The target is the CRISPR type III-B/RAMP module-associated protein Cmr5 from Kyrpidia.

Target sequence: MQTRQQQWARDVYEKIDRVEKRSREEQKDYGRICVSFPALLHASGLCQAVAFCQAKGSAPGREHFIQFLNDLADTVGVDHSWTVAREADLVQYMRLTQRVMQAATWYKRYAEAILKVQPGED

Starting minibinder: MSRAKFLRKLKFLLDRFPSGSELISELRKNADDPDVREILKEAKKQGAKTYEDFLELVKKALSQ

Predicted structure:
Amino acid sequence: MQTRQQQWARDVYEKIDRVEKRSREEQKDYGRICVSFPALLHASGLCQAVAFCQAKGSAPGREHFIQFLNDLADTVGVDHSWTVAREADLVQYMRLTQRVMQAATWYKRYAEAILKVQPGED
Amino acid sequence: MSRAKFLRKLKFLLDRFPSGSELISELRKNADDPDVREILKEAKKQGAKTYEDFLELVKKALSQ
């Protein structure tokens, strides 16, 4: 039986591995979101962090914001719409926020280690 | 719990439940949850008995 951390580490690795096979530009675009998202979540909360990425990802050439949100949703087990972030009851929202922060930390870790993207680096 | 941790938890909840009176109501409805119980105990320790007390505490913390 795998722990949640072991399962998430494997899932996130698989998603980062797919991105590693893309162009360096795509890797950097996706990786910058991975590296910055924990700070965004910490600064604004889950609901606003998701909304920010959804708004950014609606623009041409910024589909990597939506790709990241879809990958993160798969990791934590929510629908790609992220409606749960707006509609969860109190306890569910508290637990979802904790799960998302933990998963996002794996995304940042692997983006730094595998995609070689660093905080604040362009 | 530390004051900093308490204020961060409130900030995250106010992102989803921005009405302080509604947030207080939701916290009381779920008082059987250990994490919610801890939040309610800390809120009382900080003097937050009403929605306005709650909101004022959060405003103070966010302005610093």

Every structure and outcome here comes from a computed prediction of the interface, and none is measured.

The first design makes three swaps in the starting binder: lysine 11 to serine, arginine 16 to methionine and phenylalanine 17 to tyrosine. It ranks far lower than the parent sequence, meaning the best design so far, which is replaced only when another outranks it. In the parent, Lys11 on helix 1 grazes the target's Ala43, Arg16 hydrogen-bonds to the target backbone at Arg86, Glu87 and Ala88, and Phe17, in the following loop, rests against the target's Asp89 and Leu90. The variant cannot be placed reliably on the target, and no single swap can be blamed.

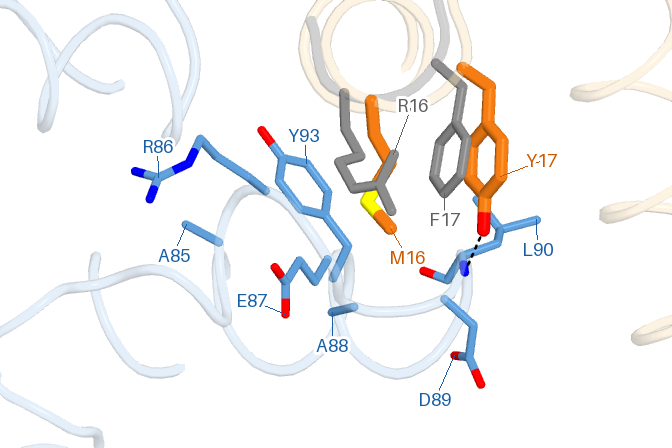
Arginine 16 to methionine and phenylalanine 17 to tyrosine near the target's Arg86, Glu87, Asp89 and Leu90, with old side chains in gray, new ones in orange and target residues in blue. The close-ups each come from a single predicted structure, whose polar contacts are dashed; only those that persist from model to model count as bonds in the text.

Next comes arginine 16 to leucine on its own, and this design ranks far lower. Besides making its backbone hydrogen bonds, the parent's arginine lies against the target's Arg86, Glu87 and Tyr93. Arginine ends in a group that can donate hydrogen bonds to several carbonyl oxygens at once, whereas leucine's side chain is shorter and can donate none. That loss may be why the prediction finds no dependable arrangement for the complex.

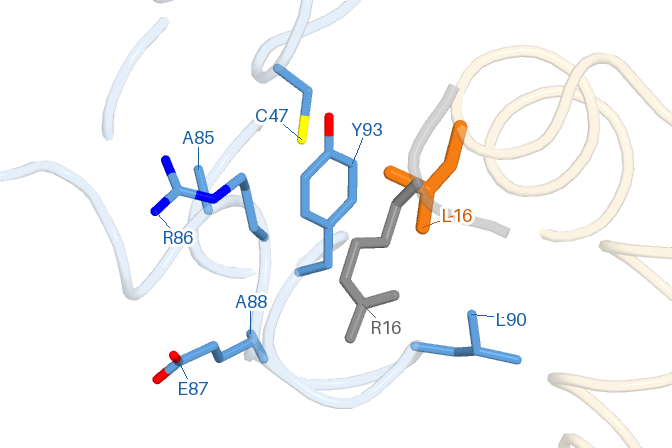
Arginine 16 to leucine, beside the target's Arg86, Glu87, Ala88 and Tyr93.

Arginine 16 to glutamine, glutamate 26 to arginine and aspartate 35 to glutamate together give a design that ranks far lower. In the parent sequence, Glu26 on helix 2 leans on the target's Leu90, and Asp35 on helix 3 just reaches the target's Met94. The new contacts are uncertain. Glutamine can donate hydrogen bonds but lacks arginine's reach and charge, a possible cost that cannot be separated from the other swaps.

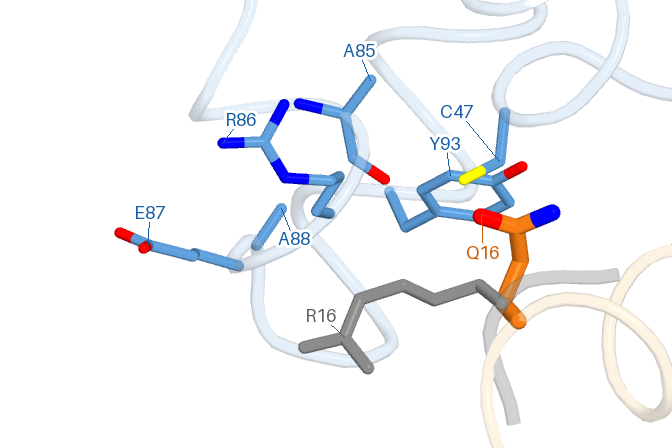
Arginine 16 to glutamine, with the variant overlaid on the parent's pose near the target's Arg86, Glu87 and Ala88.

With valine 36 swapped to methionine, the design ranks lower. The binder's Val36 sits on helix 3 against the target's Met94. Methionine keeps the position hydrophobic, but it is longer and more flexible and may fit this spot less neatly. The variant's placement is too doubtful to confirm that.

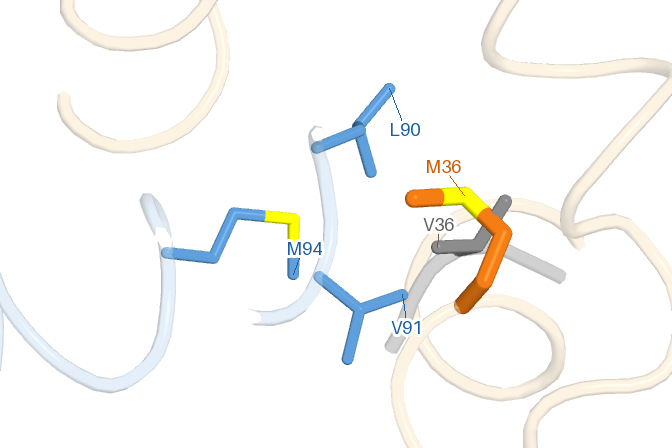
Valine 36 to methionine, with the target's Leu90, Val91 and Met94.

Swapping phenylalanine 17 to methionine produces a design that ranks far lower. The parent's ring offers a broad, rigid face to the target's Asp89 and Leu90, while the methionine variant has no well-defined position on the target. A thin, flexible chain probably makes a poor substitute for that face, even though both residues are nonpolar.

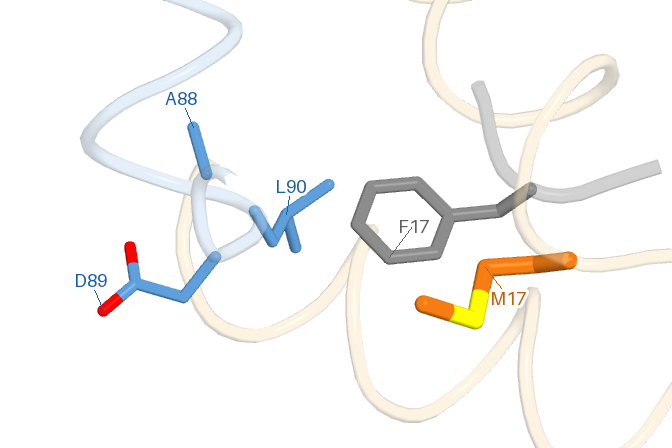
Phenylalanine 17 to methionine, overlaid on the parent's pose beside the target's Ala88, Asp89 and Leu90.

The next swap is lysine 11 to arginine, and the design ranks higher. Where the lysine only brushes the target's Ala43, the arginine forms a hydrogen bond to that residue's backbone. Both side chains are positive, so the gain plausibly comes from arginine's longer reach and wider spread of donors. Arg11 becomes part of the parent sequence.

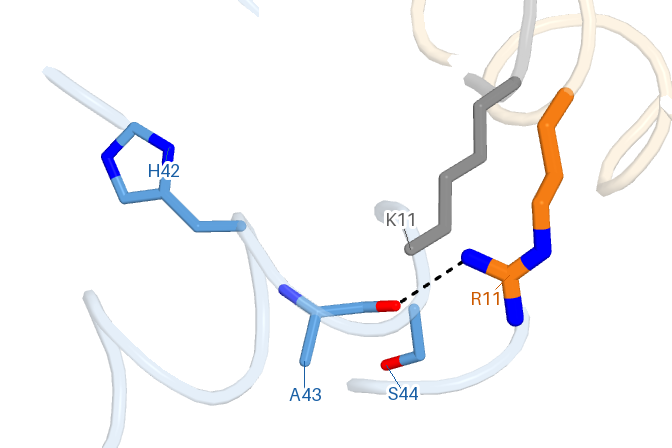
Lysine 11 to arginine, next to the target's His42, Ala43 and Ser44.

Changing arginine 11 to tyrosine gives a design that ranks far lower. The parent's hydrogen bond to the target's Ala43 backbone gives way to a complex too uncertain to read. Tyrosine has a hydroxyl donor, but it is mounted on a stiff, uncharged ring that may be unable to approach the backbone as arginine does.

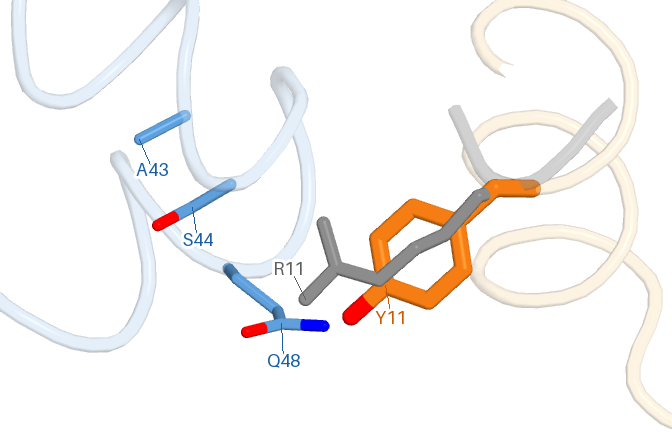
Arginine 11 to tyrosine, near the target's Ala43, Ser44 and Gln48.

A design carrying phenylalanine 17 to leucine ranks far lower than the parent sequence. The ring that meets the target's Asp89 and Leu90 is gone, and no trustworthy docking emerges. Leucine and methionine fare alike here, which suggests that this loop position needs phenylalanine's size or flat shape as well as its hydrophobicity.

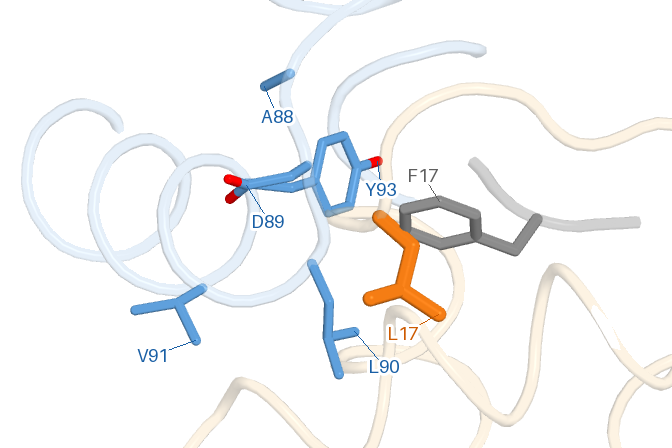
Phenylalanine 17 to leucine, superimposed on the parent's pose by the target's Asp89, Leu90 and Tyr93.

Three swaps on helix 1 come together: lysine 9 to glutamine, leucine 13 to phenylalanine and leucine 14 to phenylalanine. The design ranks higher. Gln9 lightly touches the target's Met94, where the lysine had no lasting contact. Phe13 covers the target's Leu90 and Met94, as the leucine did, and position 14 stays out of the interface.

Elsewhere, the binder's Asp15 gains a hydrogen bond to the target backbone at Leu46 and its Glu26 gains one at Leu90, while its Val36 loses close contact with the target's Met94. A larger side chain at position 13 may fill the hydrophobic patch better, but no design isolates that swap. All three pass into the parent sequence.

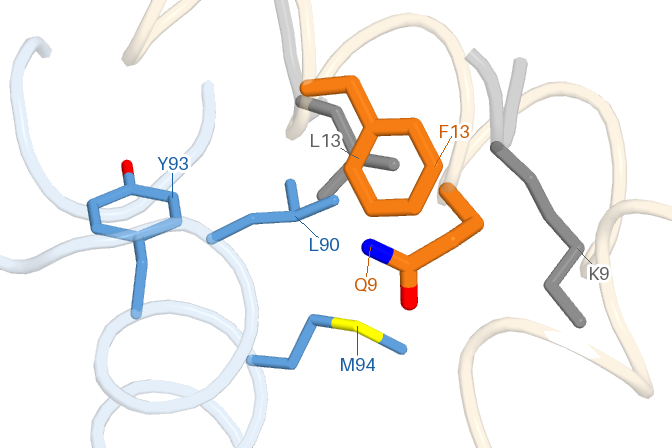
Leucine 13 to phenylalanine and lysine 9 to glutamine, with the target's Leu90, Tyr93 and Met94.

When arginine 16 is swapped to valine, the design ranks far lower. In this parent, the arginine lies among the target's Cys47, Arg86, Glu87 and Tyr93 and still bonds to the backbone from Arg86 to Ala88. The valine variant yields no reliable complex. As with leucine, the likely problem is a short nonpolar side chain that offers those backbone groups no partner.

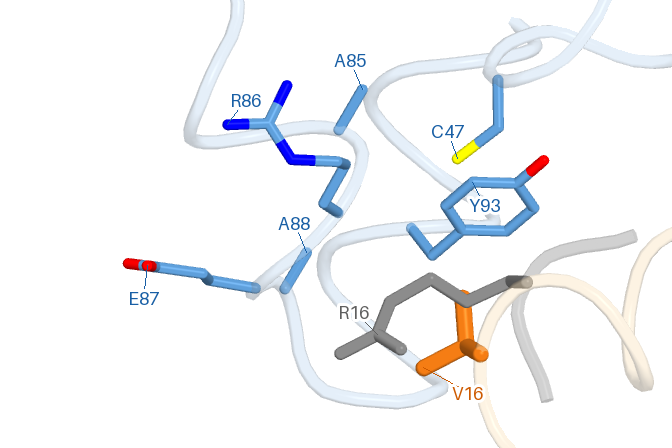
Arginine 16 to valine, among the target's Cys47, Arg86, Glu87, Ala88 and Tyr93.

Glutamate 26 to proline leaves the design ranking far lower. Proline still sits against the target's Leu90, but the glutamate's hydrogen bond to that residue's backbone disappears, and the binder's Phe17 loses its contact with the target's Asp89. Proline also restricts the backbone and may distort helix 2. Either the missing bond or the altered geometry could account for the drop.

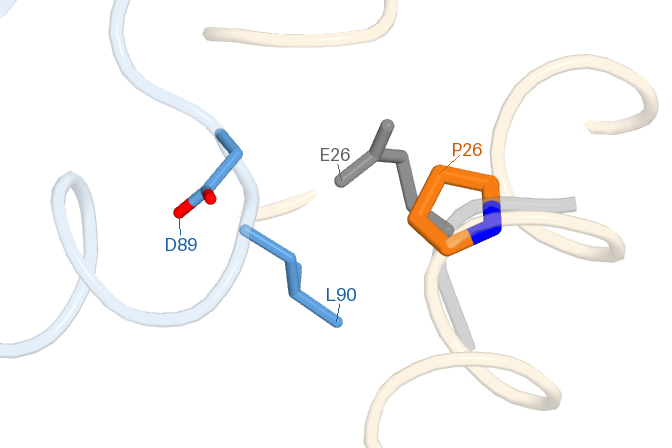
Glutamate 26 to proline, beside the target's Asp89 and Leu90.

With valine 58 changed to alanine, the design ranks higher. This position is on the binder's helix 4, and neither side chain makes a persistent contact with the target, so the contacts do not explain the result. Alanine favors helices more than valine does, which makes an effect through the binder's own fold conceivable. Ala58 is kept in the parent sequence.

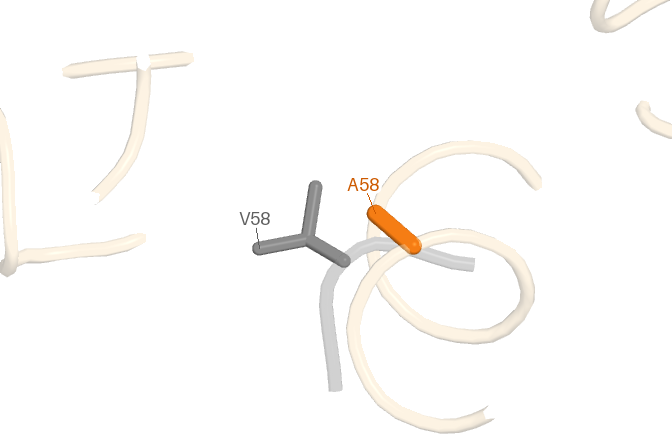
Valine 58 to alanine, with no target residue near enough to draw.

The design with serine 19 swapped to asparagine ranks far lower. Ser19 lies in the binder loop that also holds Phe17, without steadily touching the target, and the variant's placement is unreliable. No lost contact accounts for this, though the swap might disturb the turn between helices 1 and 2.

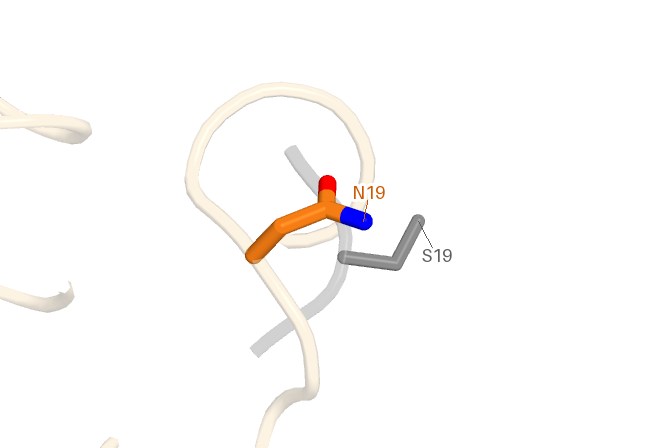
Serine 19 to asparagine, overlaid on the parent's pose, with no target residue within drawing range.

Leucine 62 to isoleucine gives a design that ranks lower. Both residues sit on helix 4, clear of the target, so the interface offers no explanation. Isoleucine branches closer to the backbone and may be a less comfortable fit within the binder's helix.

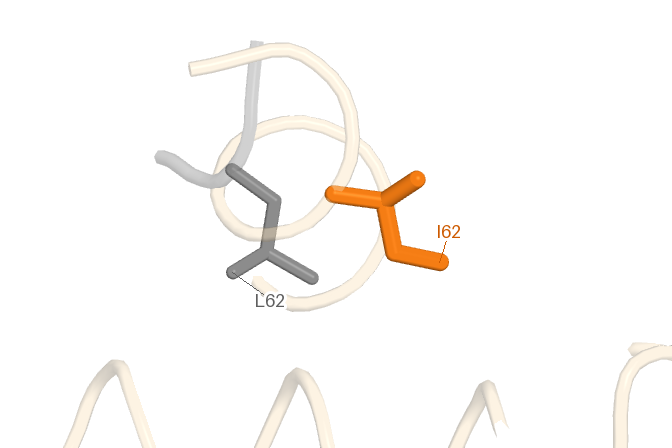
Leucine 62 to isoleucine, too far from the target for any of its residues to appear.

After a swap of leucine 23 to phenylalanine, the design ranks far lower. The binder's Leu23, on helix 2, makes glancing contact with the target's Leu90. The larger ring keeps no regular contact with the target, and the binder's Gln9 also comes away from the target's Met94. The extra bulk may shift the binder's helices relative to each other.

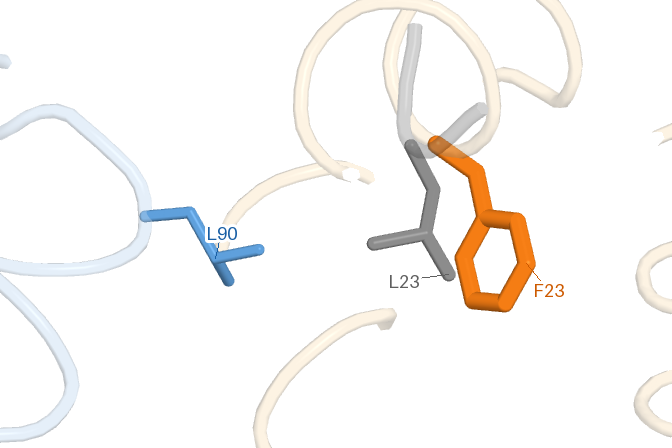
Leucine 23 to phenylalanine, shown with the target's Leu90.

Another design combines glutamate 26 to methionine, aspartate 35 to serine and valine 36 to alanine, and it ranks far lower. In the parent sequence, Glu26 bonds to the target's Leu90 backbone, Asp35 forms a salt bridge with the target's Arg95, and Val36 skims the target's Leu90, Val91 and Met94. The variant's contacts cannot be read with confidence. Removing both carboxylates presumably sacrifices those polar interactions, but each swap's share is unknown.

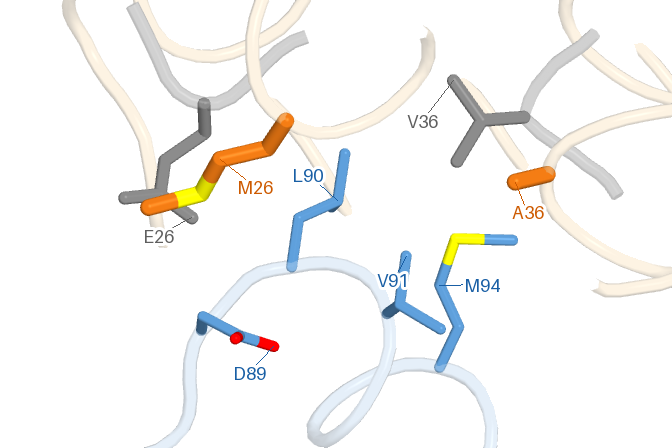
Glutamate 26 to methionine and valine 36 to alanine, near the target's Asp89, Leu90, Val91 and Met94.

Aspartate 15 to methionine, arginine 16 to tyrosine and valine 36 to methionine are made together, and the result ranks far lower. The parent's Asp15 nestles by the target's Gly45 and hydrogen-bonds to the target backbone at Leu46, Cys47 and Gln48, as well as to the side chains of Gln48 and Tyr93. A small carboxylate suits the exposed backbone amides at the start of a helix, and methionine cannot reproduce that network. Still, the variant has no credible placement, and swaps at the other two positions have lowered the ranking on their own, so the cost of losing Asp15 is not isolated.

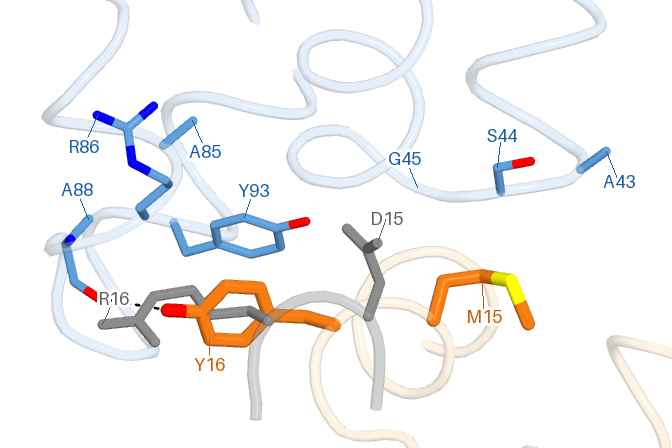
Arginine 16 to tyrosine and aspartate 15 to methionine, with the target's Gly45, Arg86, Ala88 and Tyr93.

Swapping arginine 11 to isoleucine makes the design rank lower. In the current parent, the arginine bonds to the target's His42 backbone and rests against its Ala43. Isoleucine retains only a faint touch on Ala43. The binder's Phe12 also loses contact with the target's Met101, although its Asp35 picks up contact with the target's Met94. The result fits the idea that position 11 benefits from a long donor that reaches the backbone.

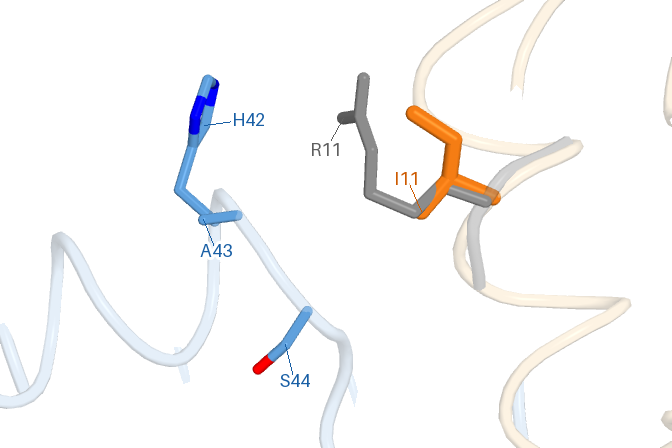
Arginine 11 to isoleucine, beside the target's His42, Ala43 and Ser44.

With valine 36 swapped to isoleucine, the design ranks lower. The valine only grazes the target's Leu90, Val91 and Met94, whereas isoleucine settles against all of them. These closer contacts do not explain the decline, and they show that added hydrophobic contact need not improve a design.

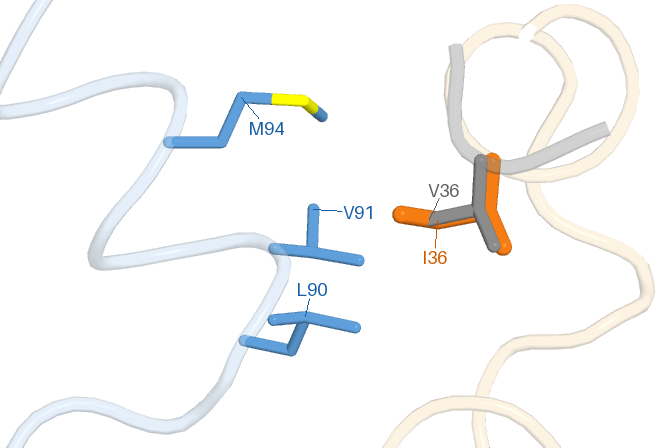
Valine 36 to isoleucine, with the target's Leu90, Val91 and Met94.

The best design overall carries lysine 9 to glutamine, lysine 11 to arginine, leucine 13 to phenylalanine, leucine 14 to phenylalanine and valine 58 to alanine. It ranks far higher than the starting binder, and its interface is predicted with confidence.

Final sequence: MSRAKFLRQLRFFFDRFPSGSELISELRKNADDPDVREILKEAKKQGAKTYEDFLELAKKALSQ

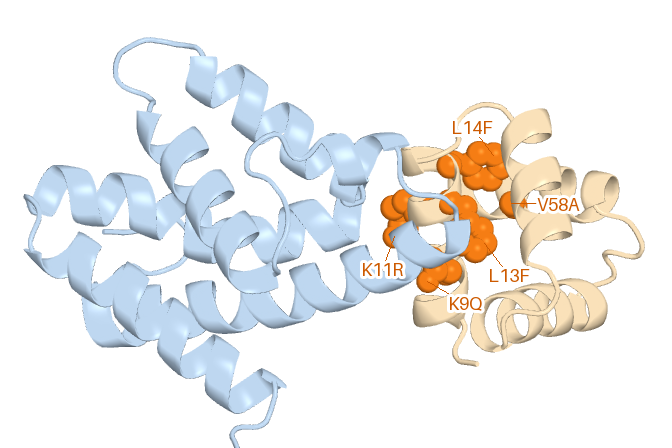
The whole final complex, with the target in pale blue, the binder in pale orange and the side chains that differ from the start as orange spheres.

Against this target, the predictions favor a binder whose side chains hydrogen-bond to exposed backbone. On helix 1, that means arginine at position 16 for the target's Arg86 to Ala88, arginine at 11 for its His42 or Ala43, and aspartate at 15 for its Leu46 to Gln48. The case for Asp15 rests mainly on its modelled contacts, since it is never swapped alone. On helix 2, glutamate at 26 supplies a further bond to the target's Leu90 backbone.

The favored nonpolar contacts come largely from aromatic rings. The binder's Phe17 meets the target's Asp89 and Leu90, its Phe13 covers the target's Leu90 and Met94, and its Phe12 lies among the target's Leu41, His42, Gly45, Thr97 and Met101. Of these, only Phe17 is tested by single swaps. Around them, binder residues Arg8, Gln9, Leu27 and Asn30 add contact, and the acidic Asp33 and Asp35 pair with the target's Arg95.

The predictions disfavor replacing the arginines at binder positions 11 and 16, exchanging the ring at 17 for an aliphatic chain, putting proline at 26, and adding bulk at 23 or 36. Positions outside the interface also deserve care: the rankings prefer serine to asparagine at 19, alanine to valine at 58 and leucine to isoleucine at 62, for reasons that target contacts do not reveal.